The target is the S23 ribosomal protein from Bacteroidota, or possibly one domain of it. The site is a short loop and the helices on either side, and the binder is a 117-residue nanobody.

Target sequence: MSYNYSFEKMAVWQMSRVFAKKLYQVTREFPKEELFGLTSQIRRATISVSCNLAEGSARMSAKEQQRFYEIAFSSAVEVVNLLILSNDFGYLSDQSYVDLRDEIEKITWLINKLYKK

Starting nanobody: EVQLVESGGGLVQPGGSLRLSCAASGGTSSSNAMGWFRQAPGKEREFVAAINWITGETAYADSVKGRFTISADNSKNTAYLQMNSLKPEDTAVYYCAKIRGYRWSDWGQGTLVTVSS

The predicted pose of the binder on its target:
């Protein structure tokens, strides 16, 4: 029987996991010169979201938990900024941008409710 | 301020080889990546190759893959582009560049490579 950590049952963490998988797939199509630039930046910010959600869920103190959720929130906002830039540079189709933007907006809204409580 | 100086350009016959060097000096930079771009007359600048010298990860344009090799020497703050099996279409001014954040923003003055019989 495998052990389930509490973060695995968090809806927002599951959404961030699905988003990360999709984000990595989409950015494989970005120009190769961006591998060390924009691609690296957006992937790092994306992973930071799920990592900080998982870490926050493991903290015993409400203040520590809130601190990690705040980092997850700011990382998700960074992802929004980089999606806008990726679309402006022509790396994302308008449809892909709309889909990814919609997903990350739901994630930011849910995180905001976590740490503001 | 980072300064980039290219060298090693010249005239070479088809099938020949050249090695370009890019020496970085001055300024403070946390950039871990350097790259080469080229621009033929009347054409847009295009990506050639890049390297992250901390991780050793490289990227190449399809048109040069298998013929060009990028490398770096951290002790000399220098990146190299070994160009083999040169073709007339490789004729261009080659620019070395350094990434700043997510953009290629620090550029050298360029070195001319002419491939002609």
């Amino acid at each position: 029987m495998s052990y389930n950590y509490s973060f695995e049952k968090m809806a927002v963490w599951q959404m961030s996991r699905v988003f990360a998988k999709k984000l990595y797939q989409v950015t494989r199509e970005f120009p190769k010169e961006e591998l060390f630039g924009l691609t690296s930046q957006i992937r790092r910010a994306t992973i930071s979201v799920s990592c900080n959600l998982a870490e926050g869920s493991a903290r015993m103190s409400a203040k520590e938990q809130q601190r990690f959720y705040e980092i997850a929130f700011s990382s998700a906002v960074e992802v929004v900024n980089l999606l806008i830039l990726s679309n402006d540079f022509g790396y994302l189709s308008d449809q892909s941008y709309v889909d990814l933007r919609d997903e990350i907006e739901k994630i930011t809204w849910l995180i905001n409710k976590l740490y503001k409580k | 301020e980072v300064q980039l100086v290219e060298s090693g350009g010249g005239l070479v016959q088809p099938g020949g080889s050249l090695r370009l060097s890019c020496a970085a000096s001055g300024g403070t930079s946390s950039s871990n990546a350097m790259g080469w771009f080229r621009q033929a007359p009347g054409k847009e600048r295009e990506f050639v190759a890049a390297i992250n010298w901390i991780t050793g990860e490289t990227a190449y344009a399809d048109s040069v893959k298998g013929r060009f090799t990028i490398s770096a020497d951290n002790s000399k703050n220098t990146a190299y582009l070994q160009m083999n099996s040169l073709k007339p279409e490789d004729t261009a001014v080659y620019y070395c560049a350094k990434i700043r954040g997510y953009r290629w923003s620090d550029w050298g003055q360029g070195t001319l490579v002419t491939v002609s019989s």

Numbering runs sequentially along each chain, without an antibody scheme. On the target, the site comprises helical Lys32, Glu33, Leu35, Leu38, Ser40, Gln41 and Arg44, with Phe36 and Gly37 in the loop.

Every structure and effect described here comes from computer prediction, and none is measured. Each candidate is compared with the parent sequence, the best design up to that point. All mutations are in the nanobody.

## Candidate 1: position 105

The starting nanobody has no reliable pose, so Ser105 in CDR3 has no contacts to describe. What does Ser105Arg do?

Result: The candidate is predicted to bind better and becomes the parent sequence. Arg105 makes no consistent contact with the target, so any benefit is probably indirect.

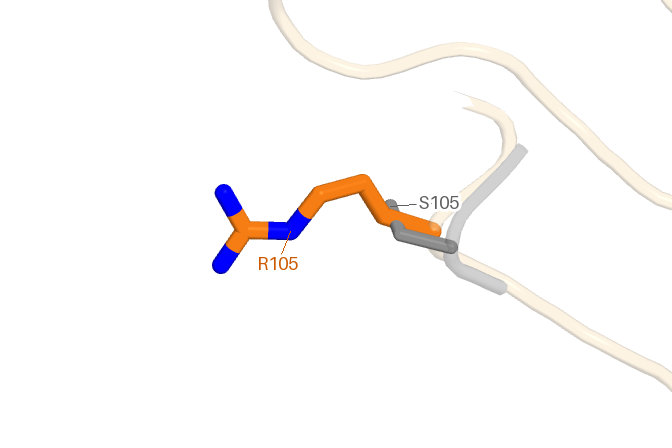
Ser105Arg has no target residue near enough to draw; in the close-ups, old side chains are gray, new ones orange and target residues blue. Throughout, dashed lines are the polar contacts of just the one model drawn; some don't hold up in repeat predictions, and the text doesn't count them.

## Candidate 2: positions 30, 52 and 99

Ser30 in CDR1 has no lasting target contact, while Asn52 in CDR2 and Ile99 in CDR3 rest against the target's Phe36. What follows from Ser30Asp, Asn52Gln and Ile99Thr together?

Result: Computed binding is about level, and the parent sequence stays. Gln52 still meets Phe36, but Asp30 and Thr99 make no steady contact. Elsewhere, the binder's Asn32 hydrogen-bonds to the Phe36 backbone, Ala59 packs against that residue, and Arg103 forms a salt bridge with target Glu34. Gains and losses may cancel.

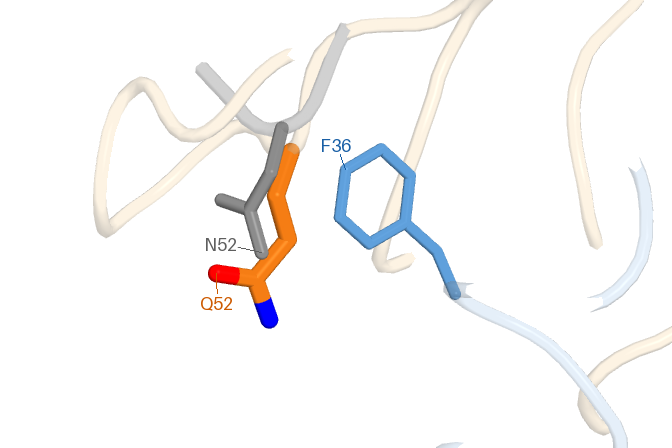
Asn52Gln beside the target's Phe36.

## Candidate 3: position 50

Ala50 in CDR2 lies against the target's Phe36. How does Ala50Pro fare?

Result: The modelled interaction gets weaker, with no dependable pose, and the mutation is dropped. Proline restricts the backbone and lacks an amide hydrogen, so it may distort the strand that supports Phe36.

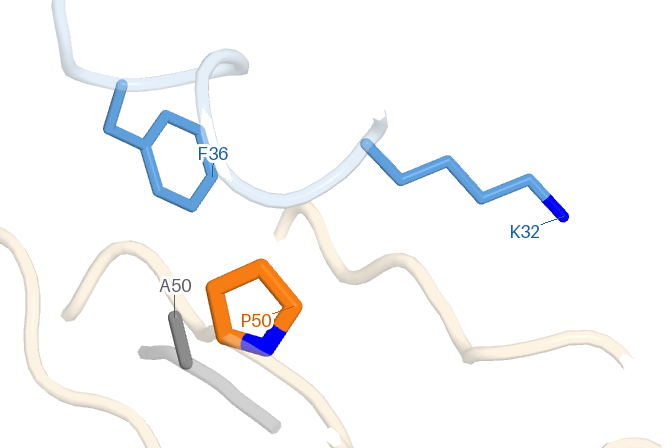
Ala50Pro with target residues Lys32 and Phe36.

## Candidate 4: position 102

Tyr102 in CDR3 packs against the target's Gln41 and shares a backbone-to-backbone hydrogen bond with Leu38. What happens with Tyr102Phe?

Result: Computed binding goes up, and this becomes the parent sequence. Phe102 keeps the backbone bond and contacts Gly37, Leu38, Gln41 and Leu85. Without its hydroxyl, the ring probably settles more easily among the leucines.

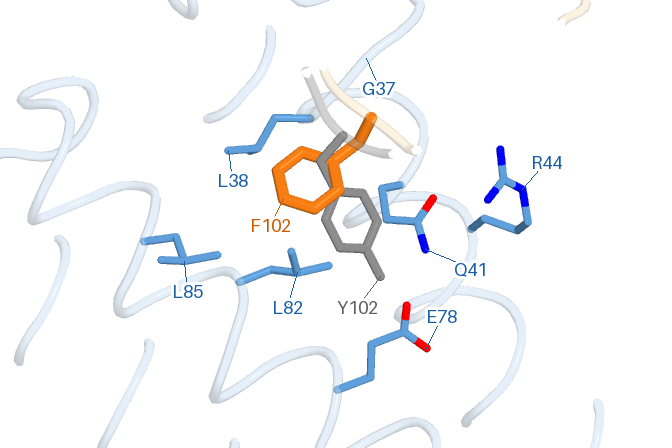
Tyr102Phe among target residues including Gly37, Leu38, Gln41 and Leu85.

## Candidate 5: position 59

Ala59 in CDR2 only grazes the target's Lys32, Leu35 and Phe36. What is the effect of Ala59Trp?

Result: This candidate is predicted to bind far worse and is set aside. No reliable pose emerges. A gap that alanine scarcely fills may still be much too small for an indole ring.

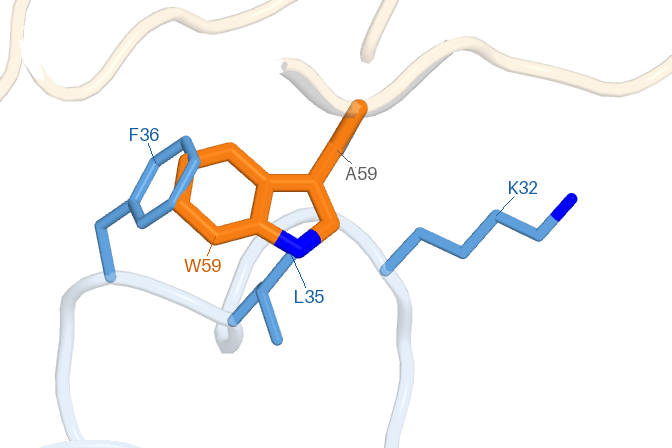
Ala59Trp, overlaid on the parent's pose, with target Lys32, Leu35 and Phe36.

## Candidate 6: positions 57, 59 and 102

Glu57 in CDR2 packs against target Leu35 and Phe36, and Ala59 brushes the same patch. Phe102 contacts Gly37, Leu38, Gln41 and Leu85. What do Glu57Ile, Ala59Tyr and Phe102Asn do together?

Result: Computed binding falls sharply, the pose becomes uncertain, and the parent sequence stands. Crowding at 59 would echo the tryptophan result, and losing the ring at 102 could also hurt, but the three effects cannot be separated.

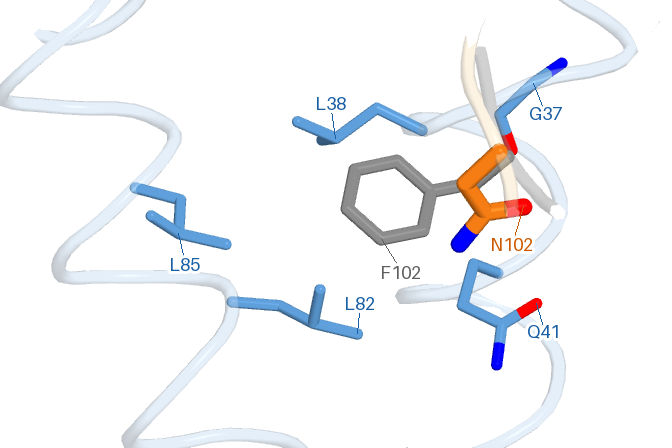
Phe102Asn, overlaid on the parent's pose, near target Gly37, Leu38, Gln41 and Leu85.

## Candidate 7: positions 101 and 102

Gly101 in CDR3 has no consistent target contact, and Phe102 sits against target Gly37, Leu38, Gln41 and Leu85. What comes of Gly101Asn with Phe102Tyr?

Result: The modelled interaction gets stronger, and both mutations are carried forward. Tyr102 now lies against Gly37, Ser40 and Gln41 and hydrogen-bonds to Arg44, while the binder's Ala59 settles against Leu35.

This candidate differs from candidate 1 only by Asn101, which therefore helps when tyrosine follows it. Asn101 has no steady contact of its own, so it may work by shaping the loop.

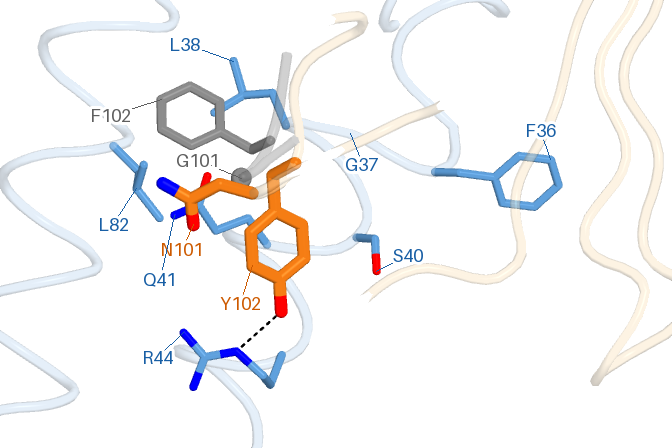
Phe102Tyr and Gly101Asn near target Gly37, Ser40, Gln41 and Arg44.

## Candidate 8: positions 51, 99 and 102

Ile51 in CDR2 skims the target's Phe36, Ile99 packs against it, and Tyr102 reaches Gly37, Ser40, Gln41 and Arg44. How do Ile51Lys, Ile99Arg and Tyr102Arg fare?

Result: The candidate is predicted to bind much worse, lacks a trustworthy pose and is discarded. Positive charges replace nonpolar surface, and Arg102 might repel Arg44, though no single mutation can be blamed.

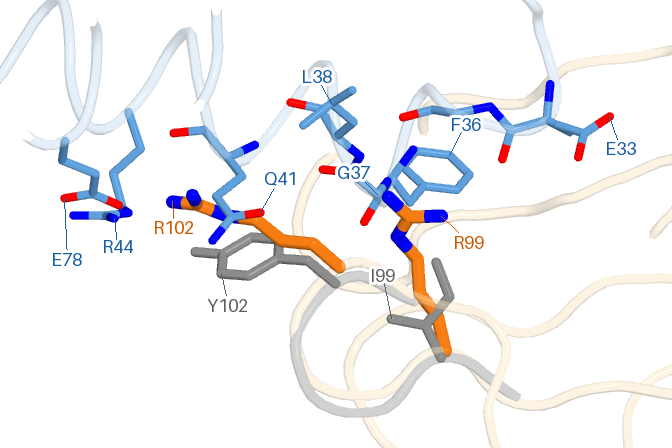
Tyr102Arg and Ile99Arg, overlaid on the parent's pose, near target Phe36, Gln41 and Arg44.

## Candidate 9: position 51

Ile51 makes only glancing contact with the target's Phe36. What does Ile51Val change?

Result: Computed binding hardly moves, so the parent sequence is retained. Val51 touches Phe36 just as lightly, suggesting that isoleucine's extra carbon contributes little.

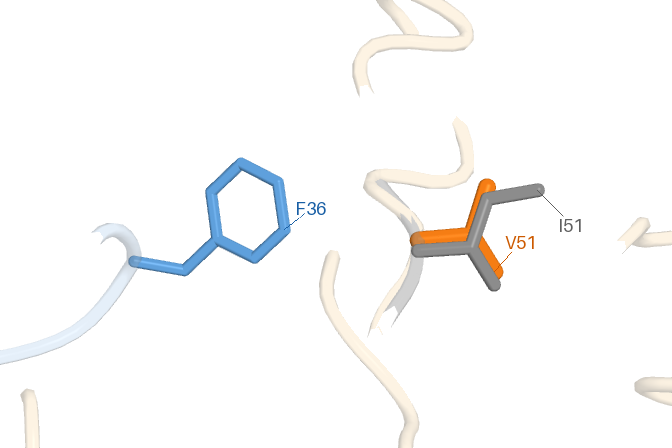
Ile51Val beside the target's Phe36.

## Candidate 10: positions 59 and 102

Ala59 rests on target Leu35, while Tyr102 contacts Gly37, Ser40 and Gln41 and bonds to Arg44. What follows from Ala59Gly with Tyr102Ile?

Result: Computed binding goes down, and neither mutation is kept. Gly59 scarcely reaches Leu35, and Ile102 retains Gly37 and Gln41 but loses Ser40 and Arg44. Either loss could be responsible.

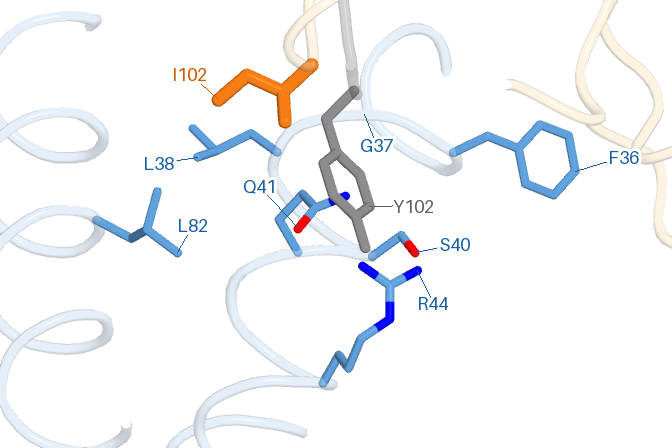
Tyr102Ile near target Gly37, Ser40, Gln41 and Arg44.

## Candidate 11: position 55

Thr55 in CDR2 has no lasting contact with the target. What happens with Thr55Ser?

Result: The modelled interaction is essentially unchanged, as is the parent sequence. Ser55 also stays clear of the target. The binder's Ala59 loses its packing on Leu35, apparently at little cost.

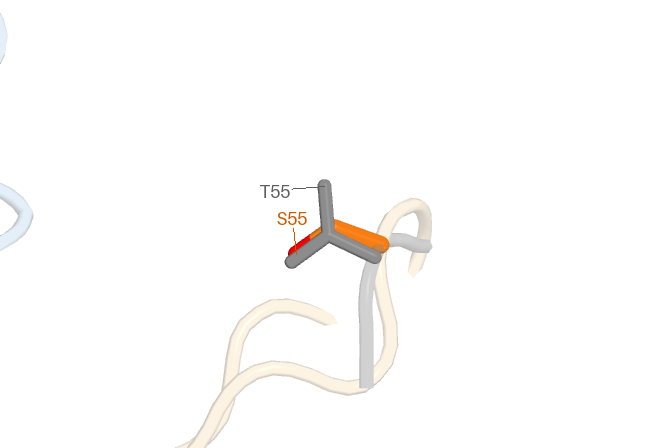
Thr55Ser, with no target residue close enough to show.

## Candidate 12: position 103

Arg103 in CDR3 forms a salt bridge with the target's Glu34. What is the effect of Arg103Ser?

Result: The modelled interaction gets much weaker, and arginine stays. Ser103 makes no consistent contact, probably because it is too short to reach a polar partner.

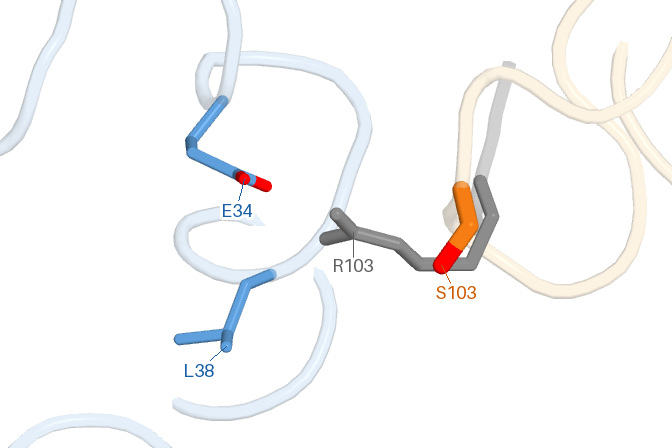
Arg103Ser with target residues Glu34 and Leu38.

## Candidate 13: position 52

Asn52 lies against the target's Phe36. How does Asn52Lys fare?

Result: The candidate is predicted to bind about as well as the parent sequence and is not adopted. Lys52 still packs against Phe36, although the binder's Glu57 loses Leu35. Arg103 trades its Glu34 salt bridge for a hydrogen bond to Gln41, suggesting that it can use either partner.

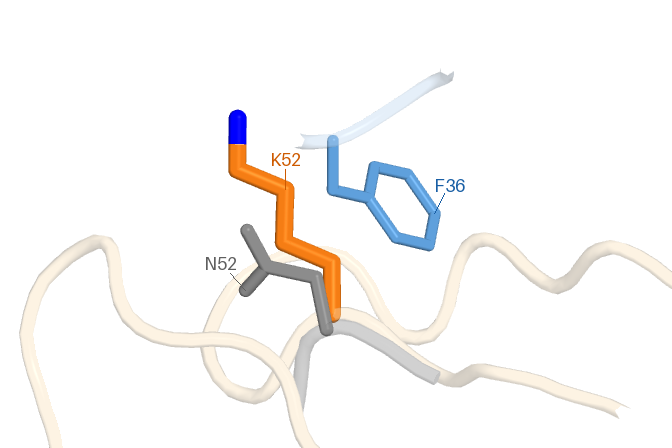
Asn52Lys beside the target's Phe36.

## Candidate 14: positions 33, 50 and 102

Ala33 in CDR1 and Ala50 both contact target Phe36, and Tyr102 reaches Gly37, Ser40, Gln41 and Arg44. What do Ala33Gln, Ala50Gln and Tyr102Trp do together?

Result: Computed binding drops steeply, no reliable pose remains, and the candidate is dropped. The glutamines may fill the space Phe36 needs, or tryptophan may fit poorly at 102. The combination cannot distinguish these possibilities.

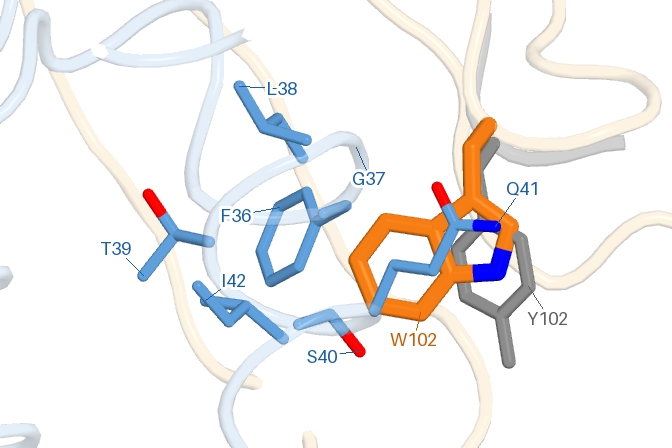
Tyr102Trp, overlaid on the parent's pose, along the target stretch from Phe36 to Ile42.

## Candidate 15: position 99

Ile99 packs against the target's Phe36. What does Ile99Thr do alone?

Result: This candidate is predicted to bind worse, so isoleucine remains. Thr99 loses the contact, which suggests that the ring favors a larger, nonpolar neighbor. In candidate 2, the accompanying mutations or the different parent sequence may have masked this cost.

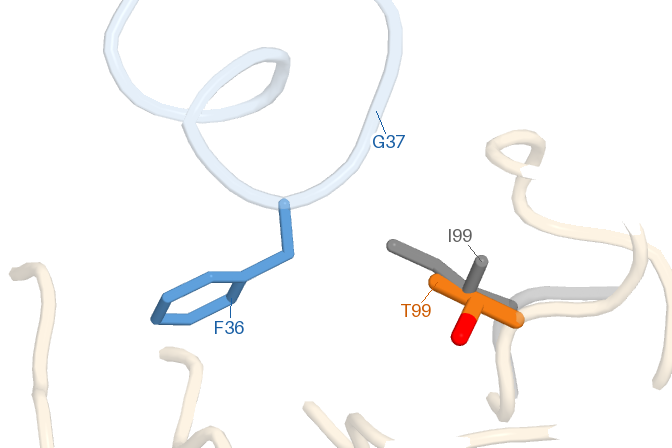
Ile99Thr near target Phe36 and Gly37.

## Candidate 16: position 102

Tyr102 lies along target Gly37, Ser40 and Gln41 and hydrogen-bonds to Arg44. What happens with Tyr102Glu?

Result: The modelled interaction gets far weaker, and the mutation is not kept. Glu102 forms a salt bridge with Arg44 and still touches Gln41, but loses Gly37 and Ser40. The charge pair apparently cannot replace the ring's broad packing.

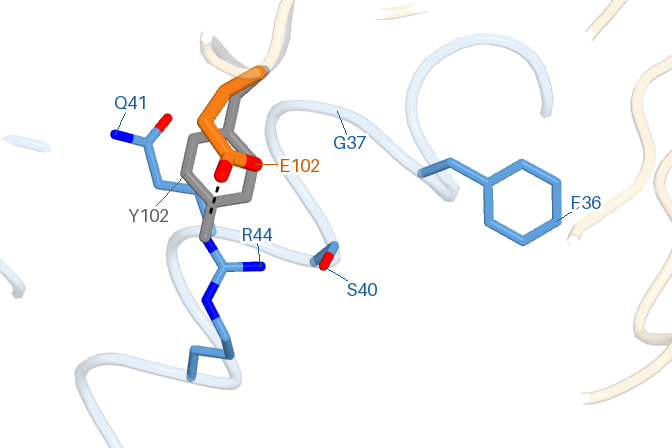
Tyr102Glu near target Gly37, Ser40, Gln41 and Arg44.

## Candidate 17: positions 31, 52 and 53

Ser31 in CDR1 and Trp53 in CDR2 have no steady target contacts, while Asn52 rests against target Phe36. What comes of Ser31Asn, Asn52Gln and Trp53Met?

Result: Computed binding goes up, and all three mutations are kept. Gln52 maintains the Phe36 contact, while Asn31 and Met53 make no lasting ones. The binder's Arg103 loses its Glu34 salt bridge. These contacts do not explain the gain or single out a mutation.

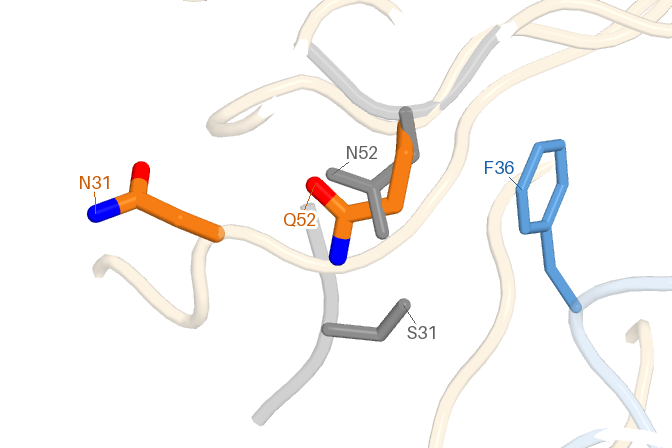
Asn52Gln and Ser31Asn with the target's Phe36.

## What the target favors

Candidate 17 is the best design overall, carrying Ser31Asn, Asn52Gln, Trp53Met, Gly101Asn and Ser105Arg. It is predicted to bind far better than the starting nanobody, with moderate confidence in the modelled interface.

Final nanobody: EVQLVESGGGLVQPGGSLRLSCAASGGTSSNNAMGWFRQAPGKEREFVAAIQMITGETAYADSVKGRFTISADNSKNTAYLQMNSLKPEDTAVYYCAKIRNYRWRDWGQGTLVTVSS

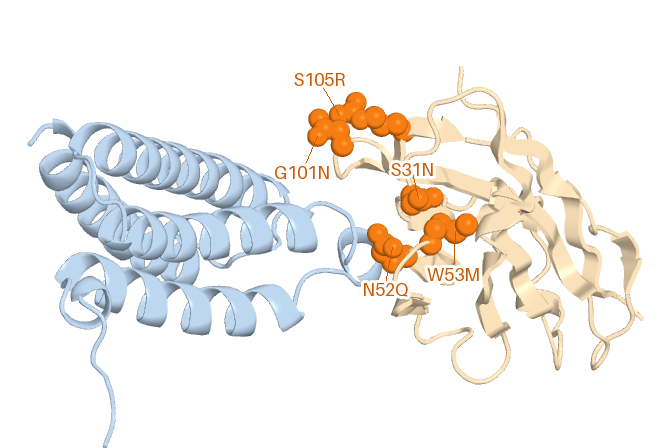
The final complex, with the target pale blue, the binder pale orange and side chains that differ from the start as orange spheres.

The predictions favor a snug enclosure for the target's Phe36, built from the binder's Ala33, Ala50, Gln52, Glu57 and Ile99, with Glu57 also meeting Leu35. Position 99 does better with isoleucine than threonine, while 52 tolerates several polar side chains. Alanine suits 33, 50 and 59, although the evidence at 33 comes only from a combination.

At binder position 102, the predictions favor a six-membered aromatic ring against target Gly37 and Gln41. Phenylalanine leads when glycine precedes it, but the best design pairs Asn101 with a tyrosine that also reaches Ser40 and Arg44. Position 103 favors arginine, which can reach Glu34 or, as in the final model, Gln41.

Around this core, the binder's Trp104 hydrogen-bonds to the backbone of target Glu33, and framework Phe47 packs against Lys32 and Glu33. Framework Asp62 forms a salt bridge with Lys32, while Lys65 places a like charge nearby. None of these binder positions is tested by mutation.

The predictions argue against proline at 50, bulky rings at 59, shortening Arg103, and trading the ring at 102 for a salt bridge.